Substitutions in a minibinder against 2-C-methyl-D-erythritol 2,4-cyclodiphosphate synthase

The binder covers a mostly helical surface of 2-C-methyl-D-erythritol 2,4-cyclodiphosphate synthase from a PVC group bacterium. Small aliphatic and aromatic side chains lie among charged ones here, with loops and strand ends at the border. All structures and binding effects below are computed, and none comes from an experiment.

Target sequence: MRIGYGYDSHVFDAAKPLVLGGVLIPDAPGLKAHSDGDVLLHALIDALFGAIAHGDIGSHFPDADPRWAGADSTVLLAAAVAEVRSAGHEVENLDCTVICEKPRLRPHVDAIRARLSQLLSIPVGCVSVKGKTNEKMDDVGAGRGIVAHAVVLLR

Starting binder sequence: GRHLTRRERARRLRRRIERDLDRQVRRHEGEDDERRAELVSEYADEHYDAEEMEAAIAVAFQRAKAGGELADLNHALFQLVAAALERRRAQ

Structure prediction before any mutation:
């Protein structure tokens, strides 16, 4: 058994669509990033590499590498999952928290859980996603961006 | 036969996929990197099951990070195989 923890944050970029956990969130500004800005998938990728002691998302997908410009974060996730399985591990379960004042996450939680279940090839009952505000504290609480945390258990 | 651990099975699968991908890359040596990646990914989509496709993603991803003359090919390859696997799972 191994645990991995991941964290990521991005400021809003109104010129981009918002994608969280591989799900397009309508009527919301996207996030500023070299990739598609899927902060939840980034936290998950970070957790997967951490769980196998292979560093973090930035060491594998550096911002300075132009090959990742505009990248679909589900492709980056596929690389991390393939690495975990190539090391002889499987994902047992996943627990995530997304912190933002807007959009409200609740209407999208089931779709995100289903998408992550598909992307990881694990039962939806093994995927937990929680939305929270930052109670108007700090930059996230001022509505400047989104933070995601991910914890993964490998067997 | 011998009983294999999960790690040992993964290692054997990876080595088999490495050899097969090498053959396919060499088979198309007259093409540029983007076209070679397309042809090899089409081969993988046609001939590999989901577990084999994941092994191919891992092999190509590691080779892309290792650098060298085939880094651009492997950067394209793992992304194309990942996209193909995603399409298969979405069906």
């Amino acid at each position: 058994m191994r645990i991995g923890y991941g964290y990521d944050s991005h400021v809003f970029d109104a010129a981009k669509p918002l994608v969280l956990g591989g799900v397009l969130i309508p009527d919301a500004p996207g996030l500023k990033a070299h990739s598609d800005g899927d902060v939840l998938l980034h936290a998950l990728i970070d957790a997967l590499f951490g769980a196998i002691a292979h560093g973090d998302i930035g060491s594998h997908f550096p911002d300075a590498d132009p090959r990742w410009a505009g990248a679909d974060s589900t492709v980056l996730l596929a690389a991390a999952v393939a690495e975990v399985r190539s090391a002889g591990h499987e994902v047992e379960n996943l627990d995530c928290t997304v912190i933002c004042e807007k959009p409200r996450l609740r209407p999208h939680v089931d779709a995100i859980r289903a998408r992550l279940s598909q992307l990881l090839s694990i039962p939806v009952g093994c995927v937990s996603v929680k939305g929270k505000t930052n109670e108007k504290m700090d930059d996230v609480g001022a509505g400047r961006g989104i933070v995601a945390h991910a914890v993964v258990l490998l067997r | 036969g011998r009983h294999l651990t999960r790690r040992e099975r993964a290692r054997r699968l990876r080595r088999r996929i490495e050899r097969d991908l090498d053959r396919q890359v060499r088979r198309h040596e007259g093409e540029d990197d983007e076209r070679r990646a397309e042809l090899v990914s089409e081969y993988a989509d046609e001939h590999y099951d989901a577990e084999e496709m994941e092994a191919a993603i891992a092999v190509a991803f590691q080779r892309a990070k290792a650098g060298g003359e085939l880094a651009d090919l492997n950067h394209a390859l793992f992304q194309l195989v990942a996209a193909a696997l995603e399409r298969r799972r979405a069906q």

The 91-residue binder faces the target with helices 1, 3 and 4. Substitutions always refer to the binder. Each mutant is made from, and compared with, the current lead, which at first is the starting design.

1. If the binder undergoes A58L + R89K, its complex with the target is predicted to form about as readily. In helix 3, A58 rests against target A82, and leucine also reaches target E83, though several neighboring contacts fade. In helix 4, R89 hydrogen-bonds with target Q118 and S121 while lying near the like charge of target R85. Lysine exchanges these contacts for a bond to the backbone of target L119. Gains and losses may cancel, and neither substitution is kept.

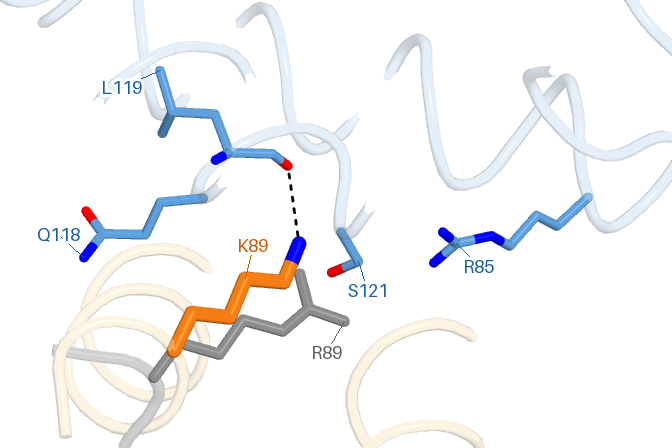
R89K beside target R85, Q118, L119 and S121, with the old side chain in gray, the new one in orange and target residues in blue. The close-ups each come from a single predicted structure, whose polar contacts are dashed; the text follows the consensus of the predictions, so the two can differ.

2. Relative to the current lead, R7A makes the modelled interaction neither stronger nor weaker. The arginine, in helix 1, hydrogen-bonds to target H89 and the backbone of target A87, whereas alanine only grazes A87 and G88. These bonds seem to be worth little, perhaps because water can replace them or because the arginine also sits near the target's positive R2. The lead is unchanged.

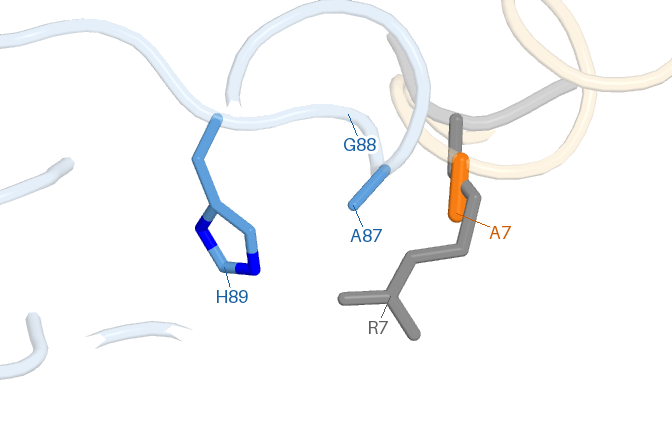
R7A with target A87, G88 and H89.

3. As a result of A44V + H75F, predicted affinity increases. Position 44, in helix 2, has no lasting target contact as either residue. Position 75, in helix 4, lies against target R67 and W68 both before and after. A less polar ring could suit the tryptophan and the flat face of the arginine, but valine might instead help the binder's own fold, and the two effects are not separated. This mutant becomes the current lead.

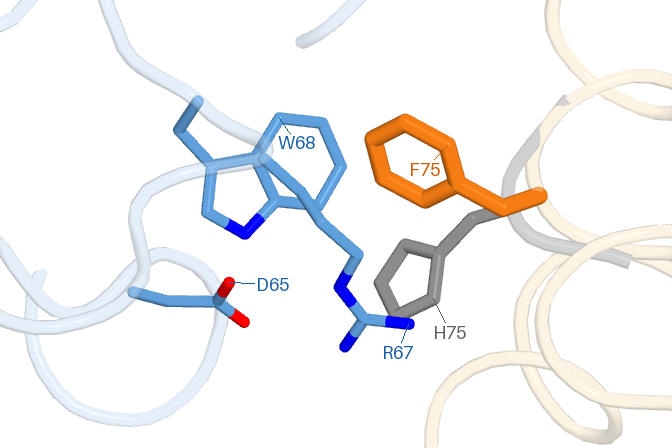
H75F with target D65, R67 and W68.

4. If the binder undergoes F61V + F75H, its complex is expected to form far less readily. Binder F61, in helix 3, spans target F61, W68, A79 and E83, and valine reaches only A79. The restored histidine at 75 still meets target R67 and W68 and adds a bond to the R67 backbone. Losing the broad coverage of the ring at 61 is a plausible cause, although the reversal at 75 may share the blame. Both are discarded.

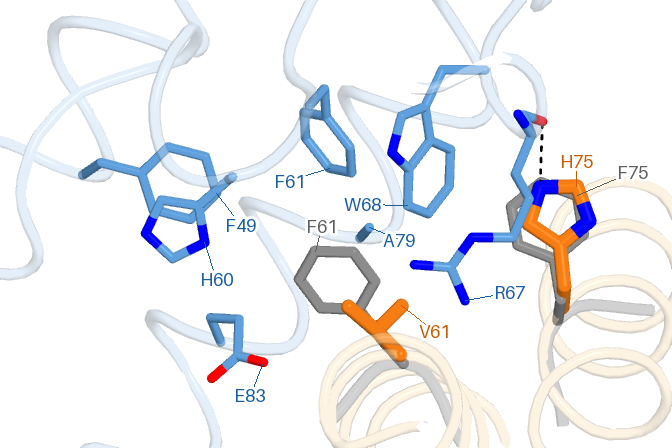
F61V + F75H with target residues including F61, R67, W68, A79 and E83.

5. Relative to the current lead, E54I + Q62R leaves the computed interaction about as strong. Both sites are in helix 3. Isoleucine keeps the contact of E54 with target A82 and R85 but cannot form its salt bridge to R85. At 62, arginine turns glutamine's hydrogen bond with target E83 into a salt bridge and also bonds to target S86. One ion pair is traded for another, and the mutant is not adopted.

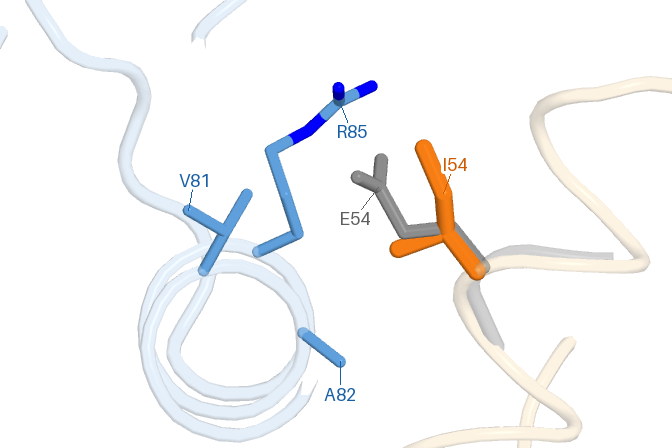
E54I with target V81, A82 and R85.

6. With Q62R alone, predicted affinity holds. Arginine again pairs with target E83 and bonds to target S86, this time with binder E54 intact. The new polar contacts may only repay the cost of stripping water from a long, flexible side chain. The result also suggests that E54I hides no large penalty in the previous mutant. Q62 stays.

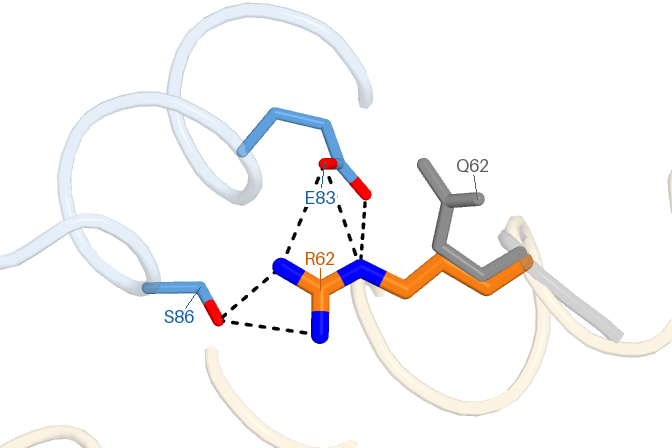
Q62R with target E83 and S86.

7. If the binder undergoes E54T + Q79V, the modelled complex forms about as readily. Threonine stays against target A82 and R85, without the salt bridge. In helix 4, Q79 touches target V75, and the shorter valine has no consistent partner. Neither lost contact appears essential, and the current lead stands.

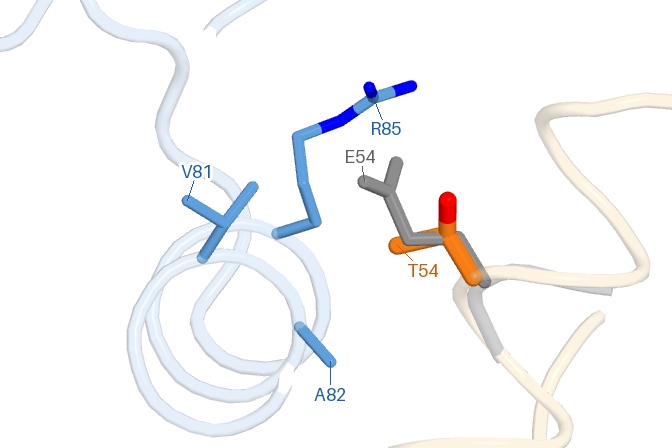
E54T with target V81, A82 and R85.

8. Relative to the current lead, R6L + K65A makes the predicted interaction much weaker. R6, in helix 1, lies over target G88 and hydrogen-bonds to the backbone of target R155, despite the shared positive charge. Leucine merely brushes G88. In helix 3, alanine loses the hydrogen bond from K65 to target H60. Two long polar side chains thus let go of separate parts of the site, and either loss or both could explain the drop. The mutant is dropped.

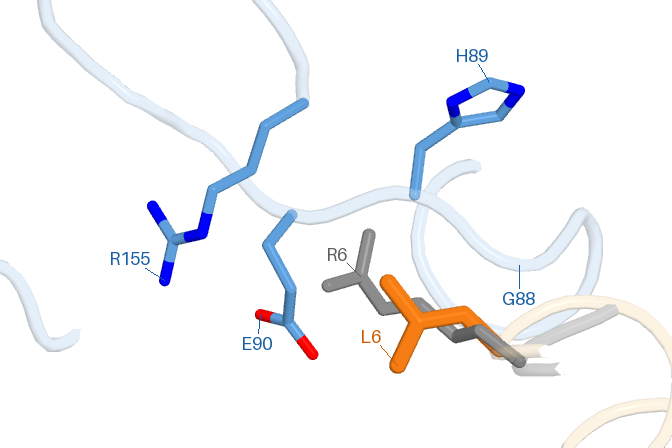
R6L with target G88, H89, E90 and R155.

9. As a result of L70D + F78Y, computed affinity increases. Position 70 is in a binder loop and makes no sustained target contact with either side chain. In helix 4, tyrosine retains the contacts of F78 with target W68 and V75, extends to A79 and hydrogen-bonds to the V75 backbone. A ring that covers nonpolar surface while supplying a polar bond offers a likely explanation, though an indirect benefit from aspartate cannot be excluded. Both are carried forward.

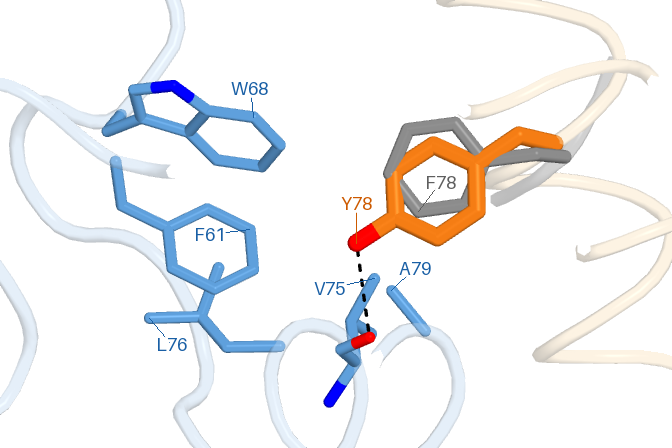
F78Y with target F61, W68, V75, L76 and A79.

10. If the binder undergoes E54V + K65Q, its complex is predicted to form less readily. Valine touches target A82 and R85 but gives up the salt bridge. Glutamine keeps the hydrogen bond to target H60 and adds one to its backbone, so the contacts alone do not explain the decline. Since an earlier lead tolerates isoleucine and threonine at 54, suspicion falls on losing lysine's charge or reach, but K65Q is not tested alone. Neither is retained.

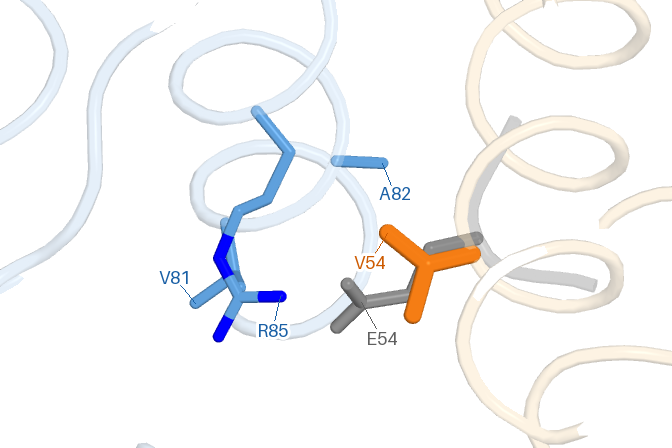
E54V with target V81, A82 and R85.

11. Relative to the current lead, E86L makes the modelled interaction stronger. The glutamate, in helix 4, forms a salt bridge with target R115, while leucine settles against target T74 and V75. Elsewhere, binder R6 gains contact with target H89, and binder R89 bonds to the backbone of target L119. This single substitution suggests that covering the nonpolar patch is worth more than the ion pair. It joins the current lead.

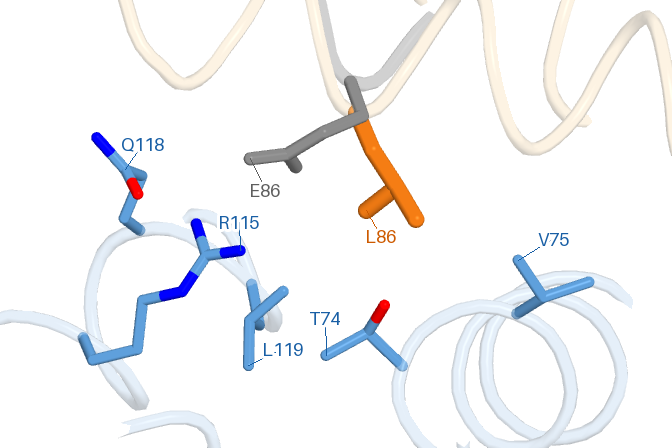
E86L with target T74, V75, R115, Q118 and L119.

12. As a result of Y78S, predicted affinity decreases sharply. Tyrosine covers target W68, V75 and A79 and bonds to the V75 backbone, and serine maintains none of this. Both carry a hydroxyl, so the ring appears essential, to fill the space and to hold that hydroxyl within reach. Y78 remains.

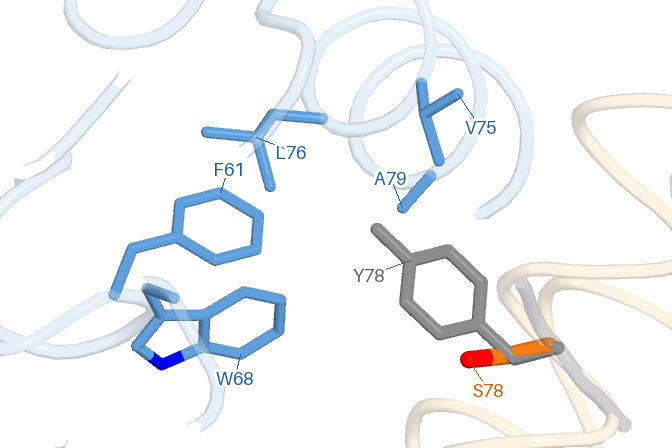
Y78S with target F61, W68, V75, L76 and A79.

13. If the binder undergoes I57V + F61H, its complex is expected to form less readily. In helix 3, valine preserves the contact of I57 with target A82. Histidine still meets target F61 and A79 but exchanges E83 for H60, and binder Q62 also loses hold of E83. A smaller, more polar ring may suit this largely nonpolar spot poorly, although the shortening at 57 could contribute. The lead is unchanged.

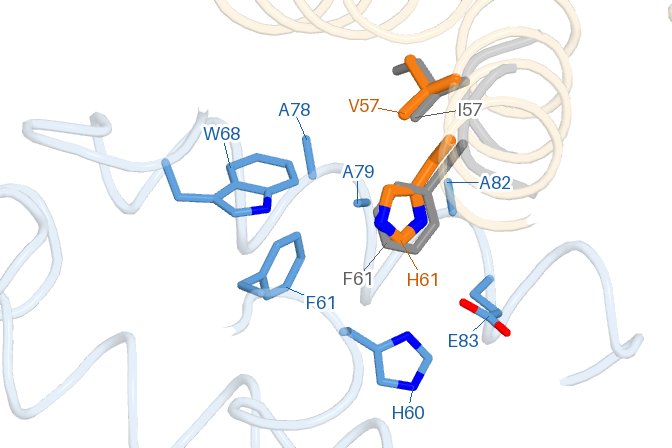
I57V + F61H with target residues including H60, F61, A79, A82 and E83.

14. Relative to the current lead, F75W makes the computed interaction neither stronger nor weaker. Tryptophan lies against target R67 and W68, as phenylalanine does, and adds a hydrogen bond to the R67 backbone. Histidine can make such a bond too, which suggests that a large hydrophobic ring matters more here than the bond. F75 is kept.

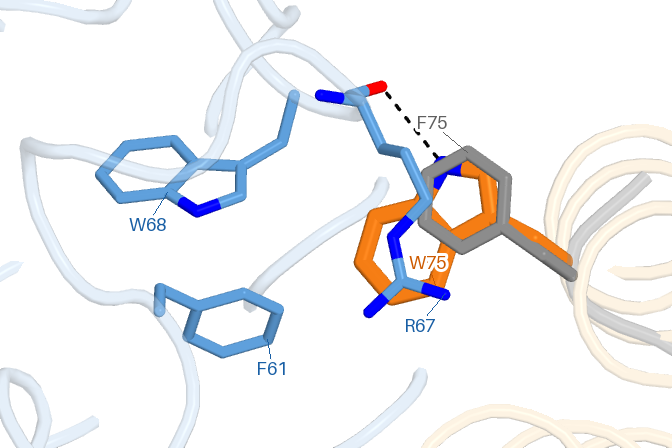
F75W with target F61, R67 and W68.

15. As a result of F61M + A82G, predicted affinity falls steeply. Methionine contacts target F61, W68 and A79 but not E83, and binder Q62 loses its hydrogen bond to E83. Binder A82, in helix 4, only skims target V75 and A78, and glycine skims just V75. A flexible chain may be a poor stand-in for a flat ring, and glycine may loosen the helix, so the loss cannot be assigned to one site. Both are rejected.

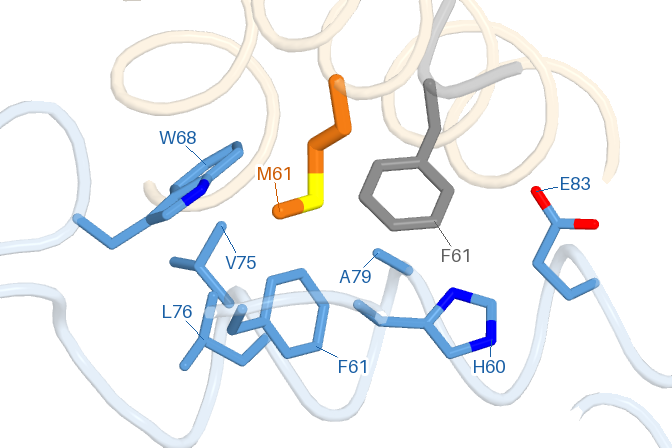
F61M with target residues including F61, W68, A79 and E83.

The best design overall is mutant 11, which carries A44V + L70D + H75F + F78Y + E86L. It is predicted to bind far better than the starting design, and its interface is modelled with confidence.

Final binder sequence: GRHLTRRERARRLRRRIERDLDRQVRRHEGEDDERRAELVSEYVDEHYDAEEMEAAIAVAFQRAKAGGEDADLNFALYQLVAAALLRRRAQ

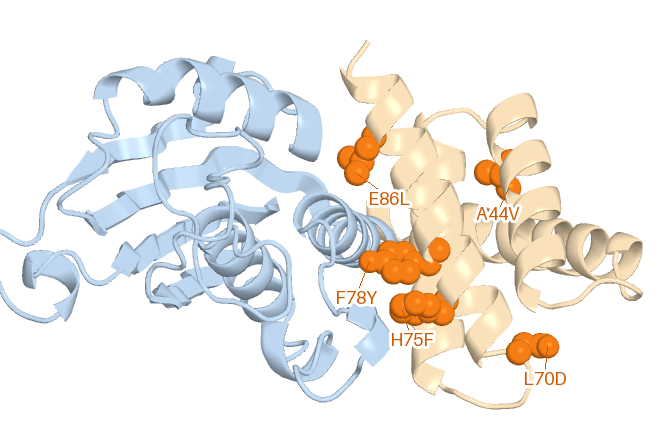
The final complex, with the target in pale blue, the binder in pale orange and side chains that differ from the start as orange spheres.

The predictions favor aromatic and hydrophobic coverage of target F61, W68, T74, V75 and A79. The clearest evidence is for a ring at binder 78, preferably tyrosine, and for leucine over glutamate at 86. Position 75 takes phenylalanine or tryptophan against target R67 and W68. Phenylalanine is favored at 61, where every replacement fares worse, though always alongside a second substitution.

Around this core, the predictions support keeping binder R6 by the backbone of target R155 and binder K65 by target H60, again on the evidence of paired substitutions. Binder positions 7, 58, 62, 79 and 89 tolerate the changes tried, as 54 does isoleucine and threonine. The models argue against shrinking the central aromatics, and possibly against glycine in helix 4. An added salt bridge or hydrogen bond does not by itself promise a gain on this surface.